Scientist: The target is primosomal replication protein N from Gammaproteobacteria: MNRLHLTGTLGKVPKLETSPSGIEHLQLVIEHRSMQPEAGMNRQSYVRIQVVLSGEGLQHWLEKLTVGCEVLAEGFLHRHEDSNGSPRLVLHAQHLELI

The starting nanobody, numbered sequentially along its chain, is: QVQLVESGGGSVQPGESLRLSCQASGRLSDFAIVAWYRQAPGKQRELVARIFDFGVEEYGDSAWGRFTISRDNTRNTVYLQMTSLNVEDTAVYYCNGRIRGGGRVVELEAYWGRGTQVTVSS

This is the structural model for those sequences.
């Protein structure tokens, strides 16, 4: 199983790119902070992760998805490589809710 | 129209406990998120606790370890159990619910109660 729910705020202005096939890719950065119980103690958790949501009809969401707005992303993790070949995890969102 | 009505606020001394209730006029199970927020004088409204329809609870930093959110779908009621109260917990507490629309990208529609005052003083 590879399923992630993540809440957080947008850390950057979202970008929308369209592939040659006509598929739109909405690219976000989500920042998350929380307190998590771990081994009987409290841990502050901080996450900054790239999120991509692919589909159609995404253009009008750019004006609503501003820096600092809170979202819930649901999807799966996938390993990508940057232009230098360095690995990173990207959350491929199947669902995105603006809270 | 969905309505949320808070109750259970009041005045207590530091160290005491208080339980807030929020009654929904519709089905509580229709909410994707139910939450408690608070606003102290001169401060911005802040999340206290929320619970998602998939059962996960989240707590704000000020509530962690002291407060517990719960819901009872048969009574259409959301609760906030507050323990170890201190003067910094003095605020108006608001019930909030959010309903999910259709689609893969959605804006959750928010519903707010009018609030209930909690005052912690010695």

Colleague: All structures and binding effects here are computed predictions, not measurements.

Scientist: The binder's Gly103, in CDR3, only grazes target His95. Does G103L reduce binding?

Colleague: Yes, predicted binding drops sharply, with no reliable docking. The loop may need glycine's flexibility or small size.

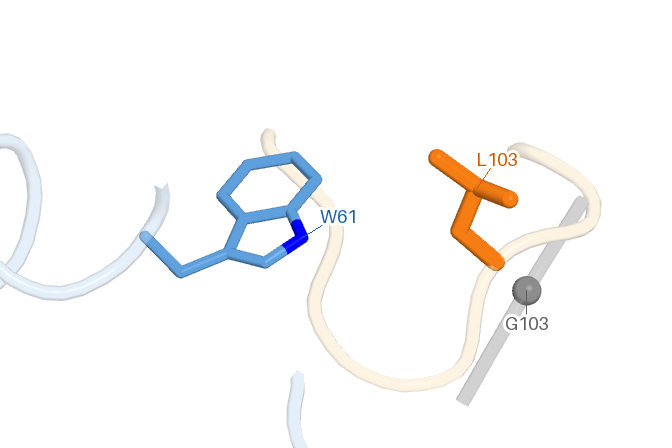
G103L near target Trp61, with the old residue gray, the new one orange and the target blue. These views use one predicted model apiece and draw its polar contacts as dashes; some don't hold up in repeat predictions, and the text doesn't count them.

Scientist: Phe52, in CDR2, rests against target Thr7 and Leu72. Does F52Y loosen the binder's hold?

Colleague: Yes, the modelled hold weakens. Tyrosine keeps both contacts, so its hydroxyl may be awkward to bury there.

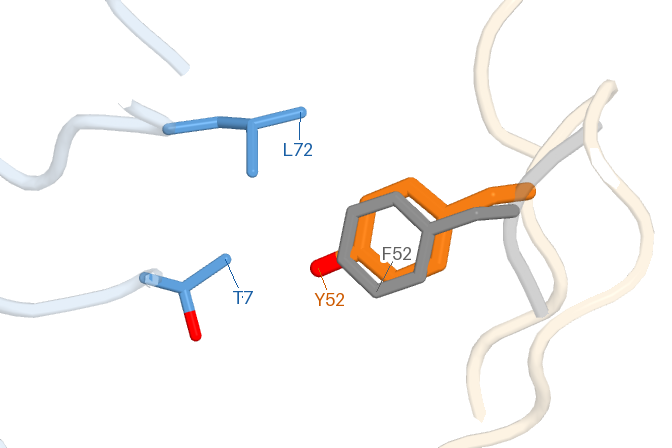
F52Y with target Thr7 and Leu72.

Scientist: Ile33, in CDR1, leans on target Ile99. Is the I33L variant a better binder than the current lead?

Colleague: No, it's predicted to be poorer. Leucine scarcely reaches Ile99, suggesting that isoleucine's branching fits better.

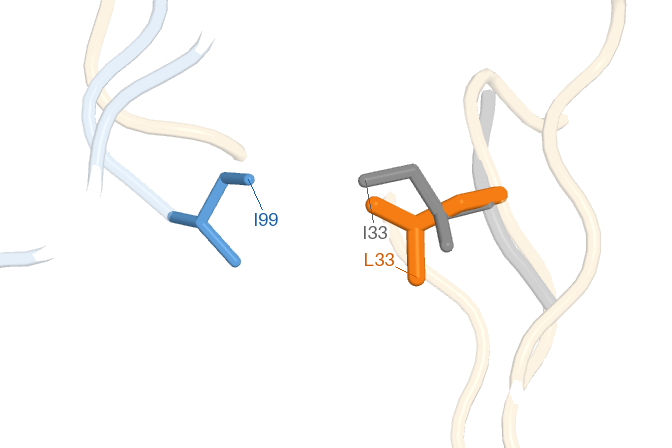
I33L with target Ile99.

Scientist: Back at Gly103, beside target His95, does G103S reduce binding?

Colleague: Yes, the predicted loss is large, and the docking is uncertain. Even a small side chain does badly, so the loop probably needs a backbone shape that favors glycine.

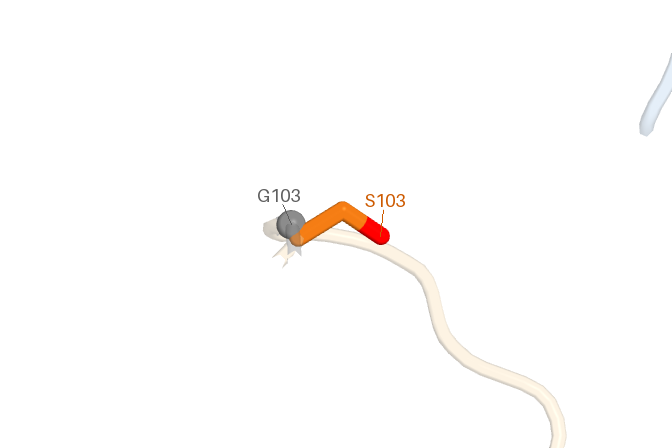
G103S, with no target residue near enough to draw.

Scientist: Ile33 and CDR3's Arg98 both touch target Ile99, while Leu108 lies against target Glu97 and pairs backbones with target Leu98. Does I33Y+R98K+L108F weaken the hold?

Colleague: Yes, greatly in the model, which finds no convincing arrangement. Two added rings might crowd the end of the target chain, but no edit can be singled out.

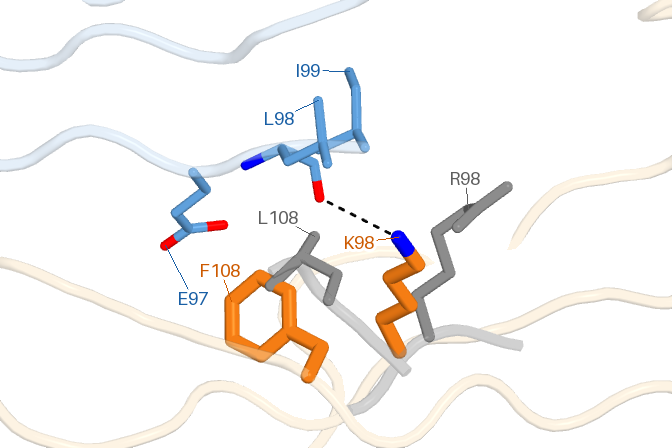
L108F and R98K with target Glu97, Leu98 and Ile99.

Scientist: Does F52T, replacing the ring against target Thr7 and Leu72, make a better binder?

Colleague: No, a much poorer one is predicted, with no dependable placement. Threonine is probably too small and polar to cover that patch.

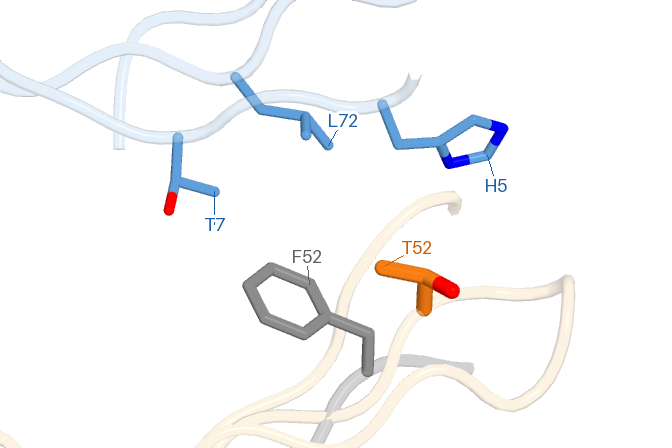
F52T with target His5, Thr7 and Leu72.

Scientist: Val34 in CDR1 and Gly101 in CDR3 make no lasting contact, while CDR3's Val105 sits against target Leu53, Trp61 and Leu96. Does V34A+G101R+V105I reduce binding?

Colleague: Yes, computed binding falls. Ile105 keeps those partners, the other two still make no steady contact, and Leu108 gains target Ile99. These contacts don't explain the loss.

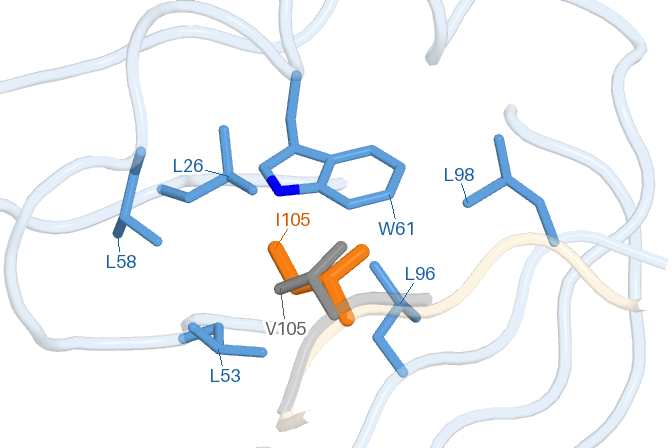
V105I with target Leu53, Trp61, Leu96 and neighbors.

Scientist: CDR3's Arg104 hydrogen-bonds to the backbone of target Ser54 and pairs backbones with target Leu96. Does R104H loosen the hold?

Colleague: Yes, the predicted hold is far weaker. Histidine keeps the pairing but bonds to target Gln94's backbone instead of Ser54's. Arginine's reach may matter.

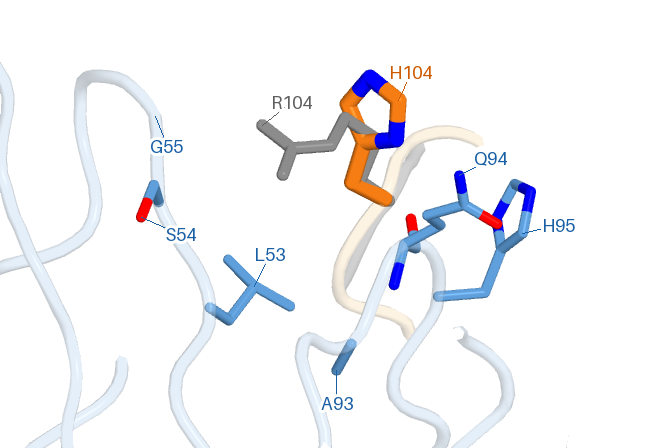
R104H with target Ser54, Gln94 and neighbors.

Scientist: CDR2's Arg50 and CDR3's Arg100 and Glu107 form salt bridges with target Glu70, Glu97 and Lys64, respectively. Glu107 also touches target Trp61 and Leu98. Does R50I+R100H+E107M beat the current lead?

Colleague: No, it's predicted to bind far worse, without a trustworthy pose. Removing three charge pairs is a plausible cause, though their shares are unknown.

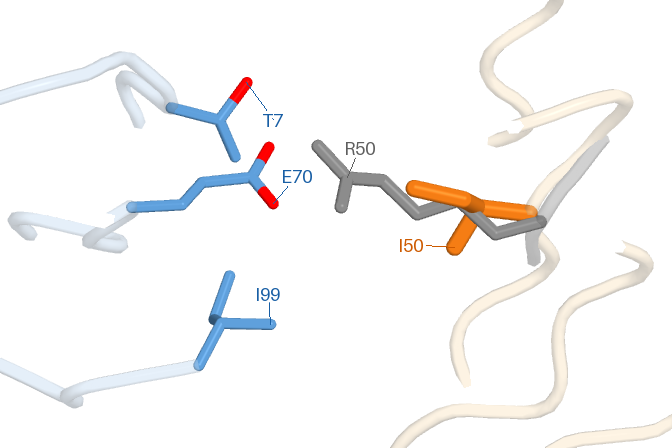
R50I, laid onto the earlier design's pose, with target Thr7, Glu70 and Ile99.

Scientist: CDR2's Phe54 covers target His5 and Leu72, Arg100 bridges to target Glu97, and Gly103 brushes target His95. Does F54M+R100Y+G103Y reduce binding?

Colleague: Yes, heavily in the prediction, and no clear pose emerges. Losing Gly103 could suffice, given the earlier variants, so this says little about the other edits.

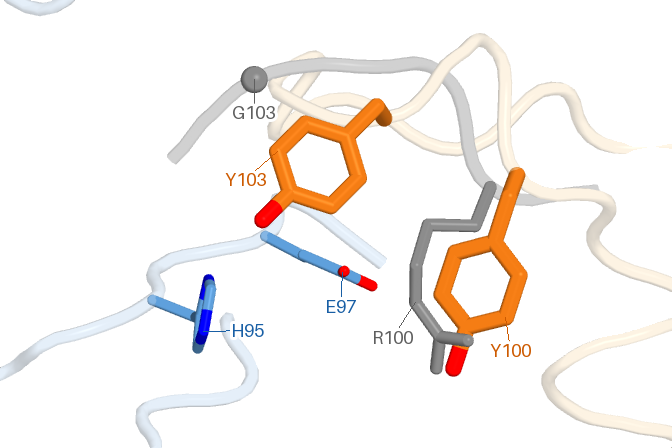
R100Y and G103Y with target His95 and Glu97.

Scientist: Arg50 pairs with target Glu70. Does R50Y alone weaken the hold?

Colleague: Yes, the modelled hold is much weaker and the placement unreliable. Tyrosine cannot form that salt bridge, so positive charge seems important here.

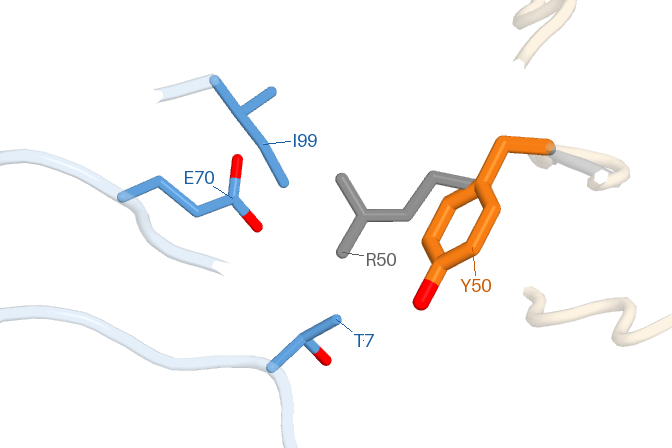
R50Y, laid onto the earlier design's pose, with target Thr7, Glu70 and Ile99.

Scientist: Val105 nestles against target Leu53, Trp61 and Leu96. Does V105Y make a better binder?

Colleague: Yes, it's predicted to be better and becomes the current lead. Tyrosine keeps those contacts, adds target Leu58 and His95, and hydrogen-bonds to the backbones of target Ser54 and Ala93. Filling this hydrophobic site while gaining polar bonds probably outweighs Glu107 losing touch with target Trp61.

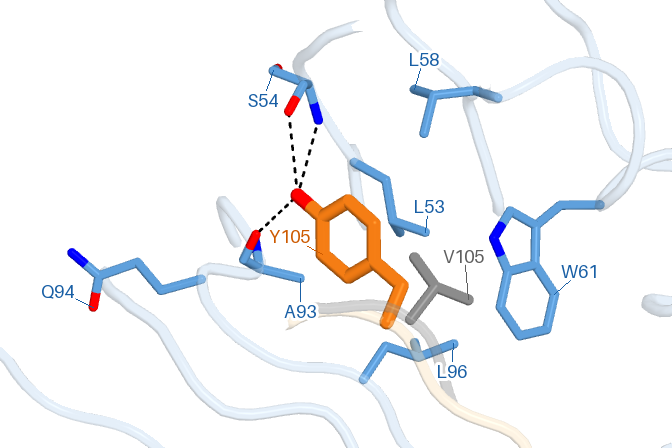
V105Y with target Leu53, Ser54, Leu58, Trp61, Ala93 and neighbors.

Scientist: Tyr105 now makes those contacts, while Val34 and CDR3's Ala110 have no steady partner. Does V34L+Y105I+A110D reduce binding?

Colleague: Yes, predicted binding falls steeply. Ile105 retains only target Leu53, Trp61 and Leu96, although Glu107 gains packing against target Trp61 and Lys64. Leu34 and Asp110 stay off the target but might disturb the binder's loops, so the cause is unresolved.

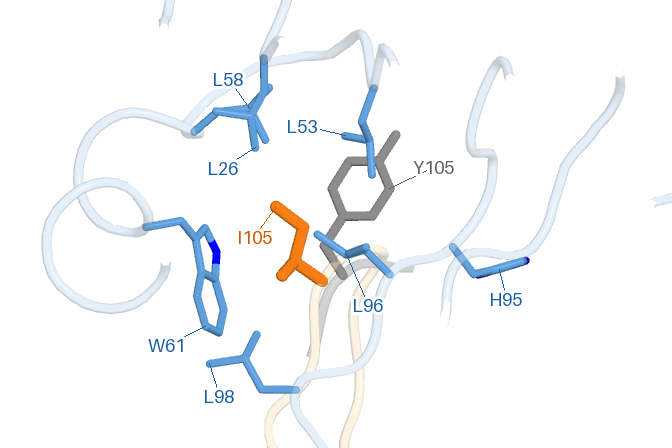
Y105I with target Leu53, Leu58, Trp61, Leu96 and neighbors.

Scientist: CDR2's Glu58 touches and hydrogen-bonds to target Thr7. Does E58Q loosen the hold?

Colleague: Yes, the computed hold is far weaker. Glutamine keeps the bond but loses the packing, and Arg104 gains a backbone hydrogen bond with target His95. Such small shifts hardly explain it; the lost charge may matter.

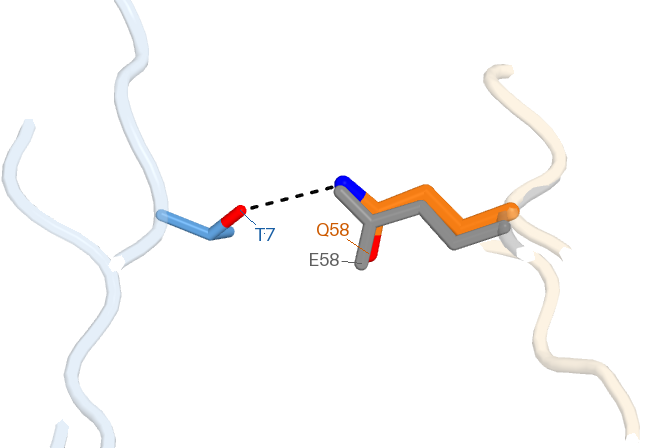
E58Q with target Thr7.

Scientist: Phe52 and Phe54 cover target Thr7, His5 and Leu72, and Tyr105 fills the site by target Trp61. Does F52L+F54R+Y105N improve on the current lead?

Colleague: No, it's predicted to be far poorer, with no settled docking. Three rings disappear together, probably stripping hydrophobic contact from both patches.

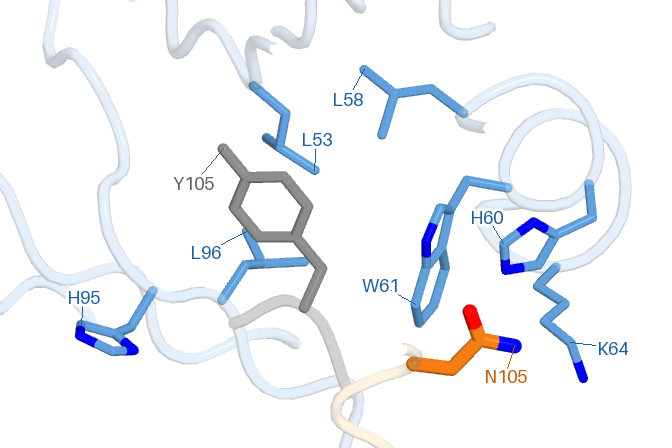
Y105N, laid onto the earlier design's pose, with target Leu53, Trp61, Leu96 and neighbors.

Scientist: Near Tyr105 and its site, Val106 pairs backbones with target Leu96 and Leu98, and Leu108 with target Leu98. Both also lie against target Glu97. Does Y105I+V106S+L108M reduce binding?

Colleague: No, predicted binding increases, making this the current lead. The backbone pairing persists, Ser106 hydrogen-bonds to target Glu97, and Met108 touches both Glu97 and target Ile99. Ile105 keeps just target Leu53, Trp61 and Leu96. Elsewhere, Phe52 loses target Leu72, Glu58 its bond to target Thr7, and framework Trp64 its contact with target Met35. Serine's polar bond and methionine's reach may compensate, but neither is tested alone.

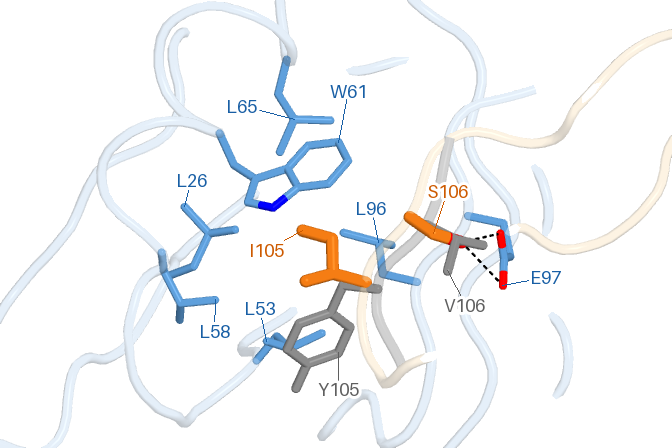
Y105I and V106S with target Leu53, Trp61, Leu96, Glu97 and neighbors.

Scientist: Arg98 touches target Ile99, Arg104 now bonds to the backbones of target Ser54, Ala93 and Leu96, and Met108 lies along target Glu97 to Ile99. Does R98M+R104Y+M108N weaken the hold?

Colleague: Yes, the predicted hold drops greatly. Met98 loses steady contact, and Asn108 trades its packing and backbone pairing for a hydrogen bond to target Glu97. Tyr104 keeps the Leu96 pairing and meets target Leu53, Gly55, Leu58 and His95, but drops the Ser54 and Ala93 bonds. Small gains at binder positions 105 to 107 apparently cannot offset these losses.

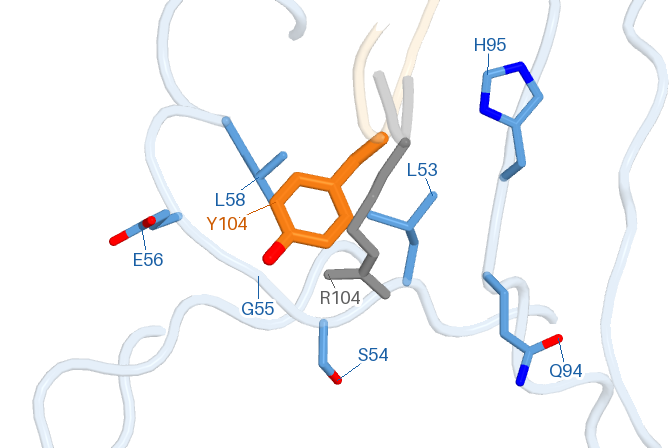
R104Y with target Leu53, Ser54, Gly55, Leu58, His95 and neighbors.

Scientist: Which design comes out best?

Colleague: The one carrying V105I+V106S+L108M relative to the start. It's predicted to bind far better than the starting nanobody, with a confidently modelled interface: QVQLVESGGGSVQPGESLRLSCQASGRLSDFAIVAWYRQAPGKQRELVARIFDFGVEEYGDSAWGRFTISRDNTRNTVYLQMTSLNVEDTAVYYCNGRIRGGGRISEMEAYWGRGTQVTVSS

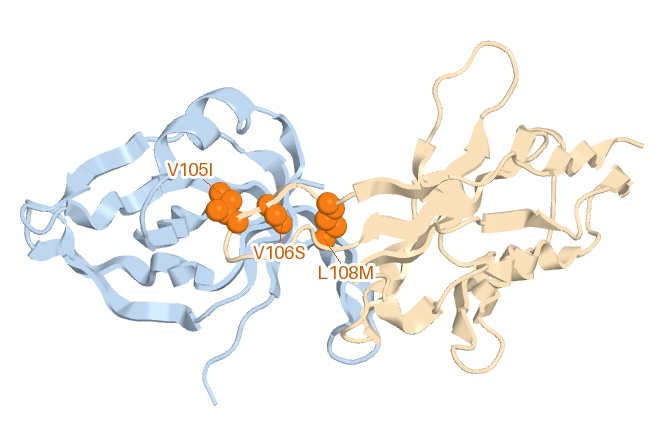
The whole final complex, with the target pale blue, the binder pale orange and side chains differing from the start as orange spheres.

Scientist: So what does this target want from a binder?

Colleague: The predictions favor a CDR3 that pairs its backbone, through positions 104, 106 and 108, with the target strand at Leu96 and Leu98. They favor glycine at 103, arginine at 104, and isoleucine or tyrosine at 105 against target Leu53, Trp61 and Leu96. With Ile105, serine at 106 and methionine at 108 do well together along target Glu97 and Ile99.

Outside CDR3, they favor Ile33 against target Ile99, Arg50 opposite target Glu70, Phe52 by target Thr7, and glutamate over glutamine at 58. Phe54, Arg98 and Arg100 also make contacts in the best design, but change only alongside other edits, so their importance is less certain.

The predictions argue against adding a side chain at 103, removing the charge at 50, making 52 smaller or more polar, and giving up Arg104's bonds to the target backbone.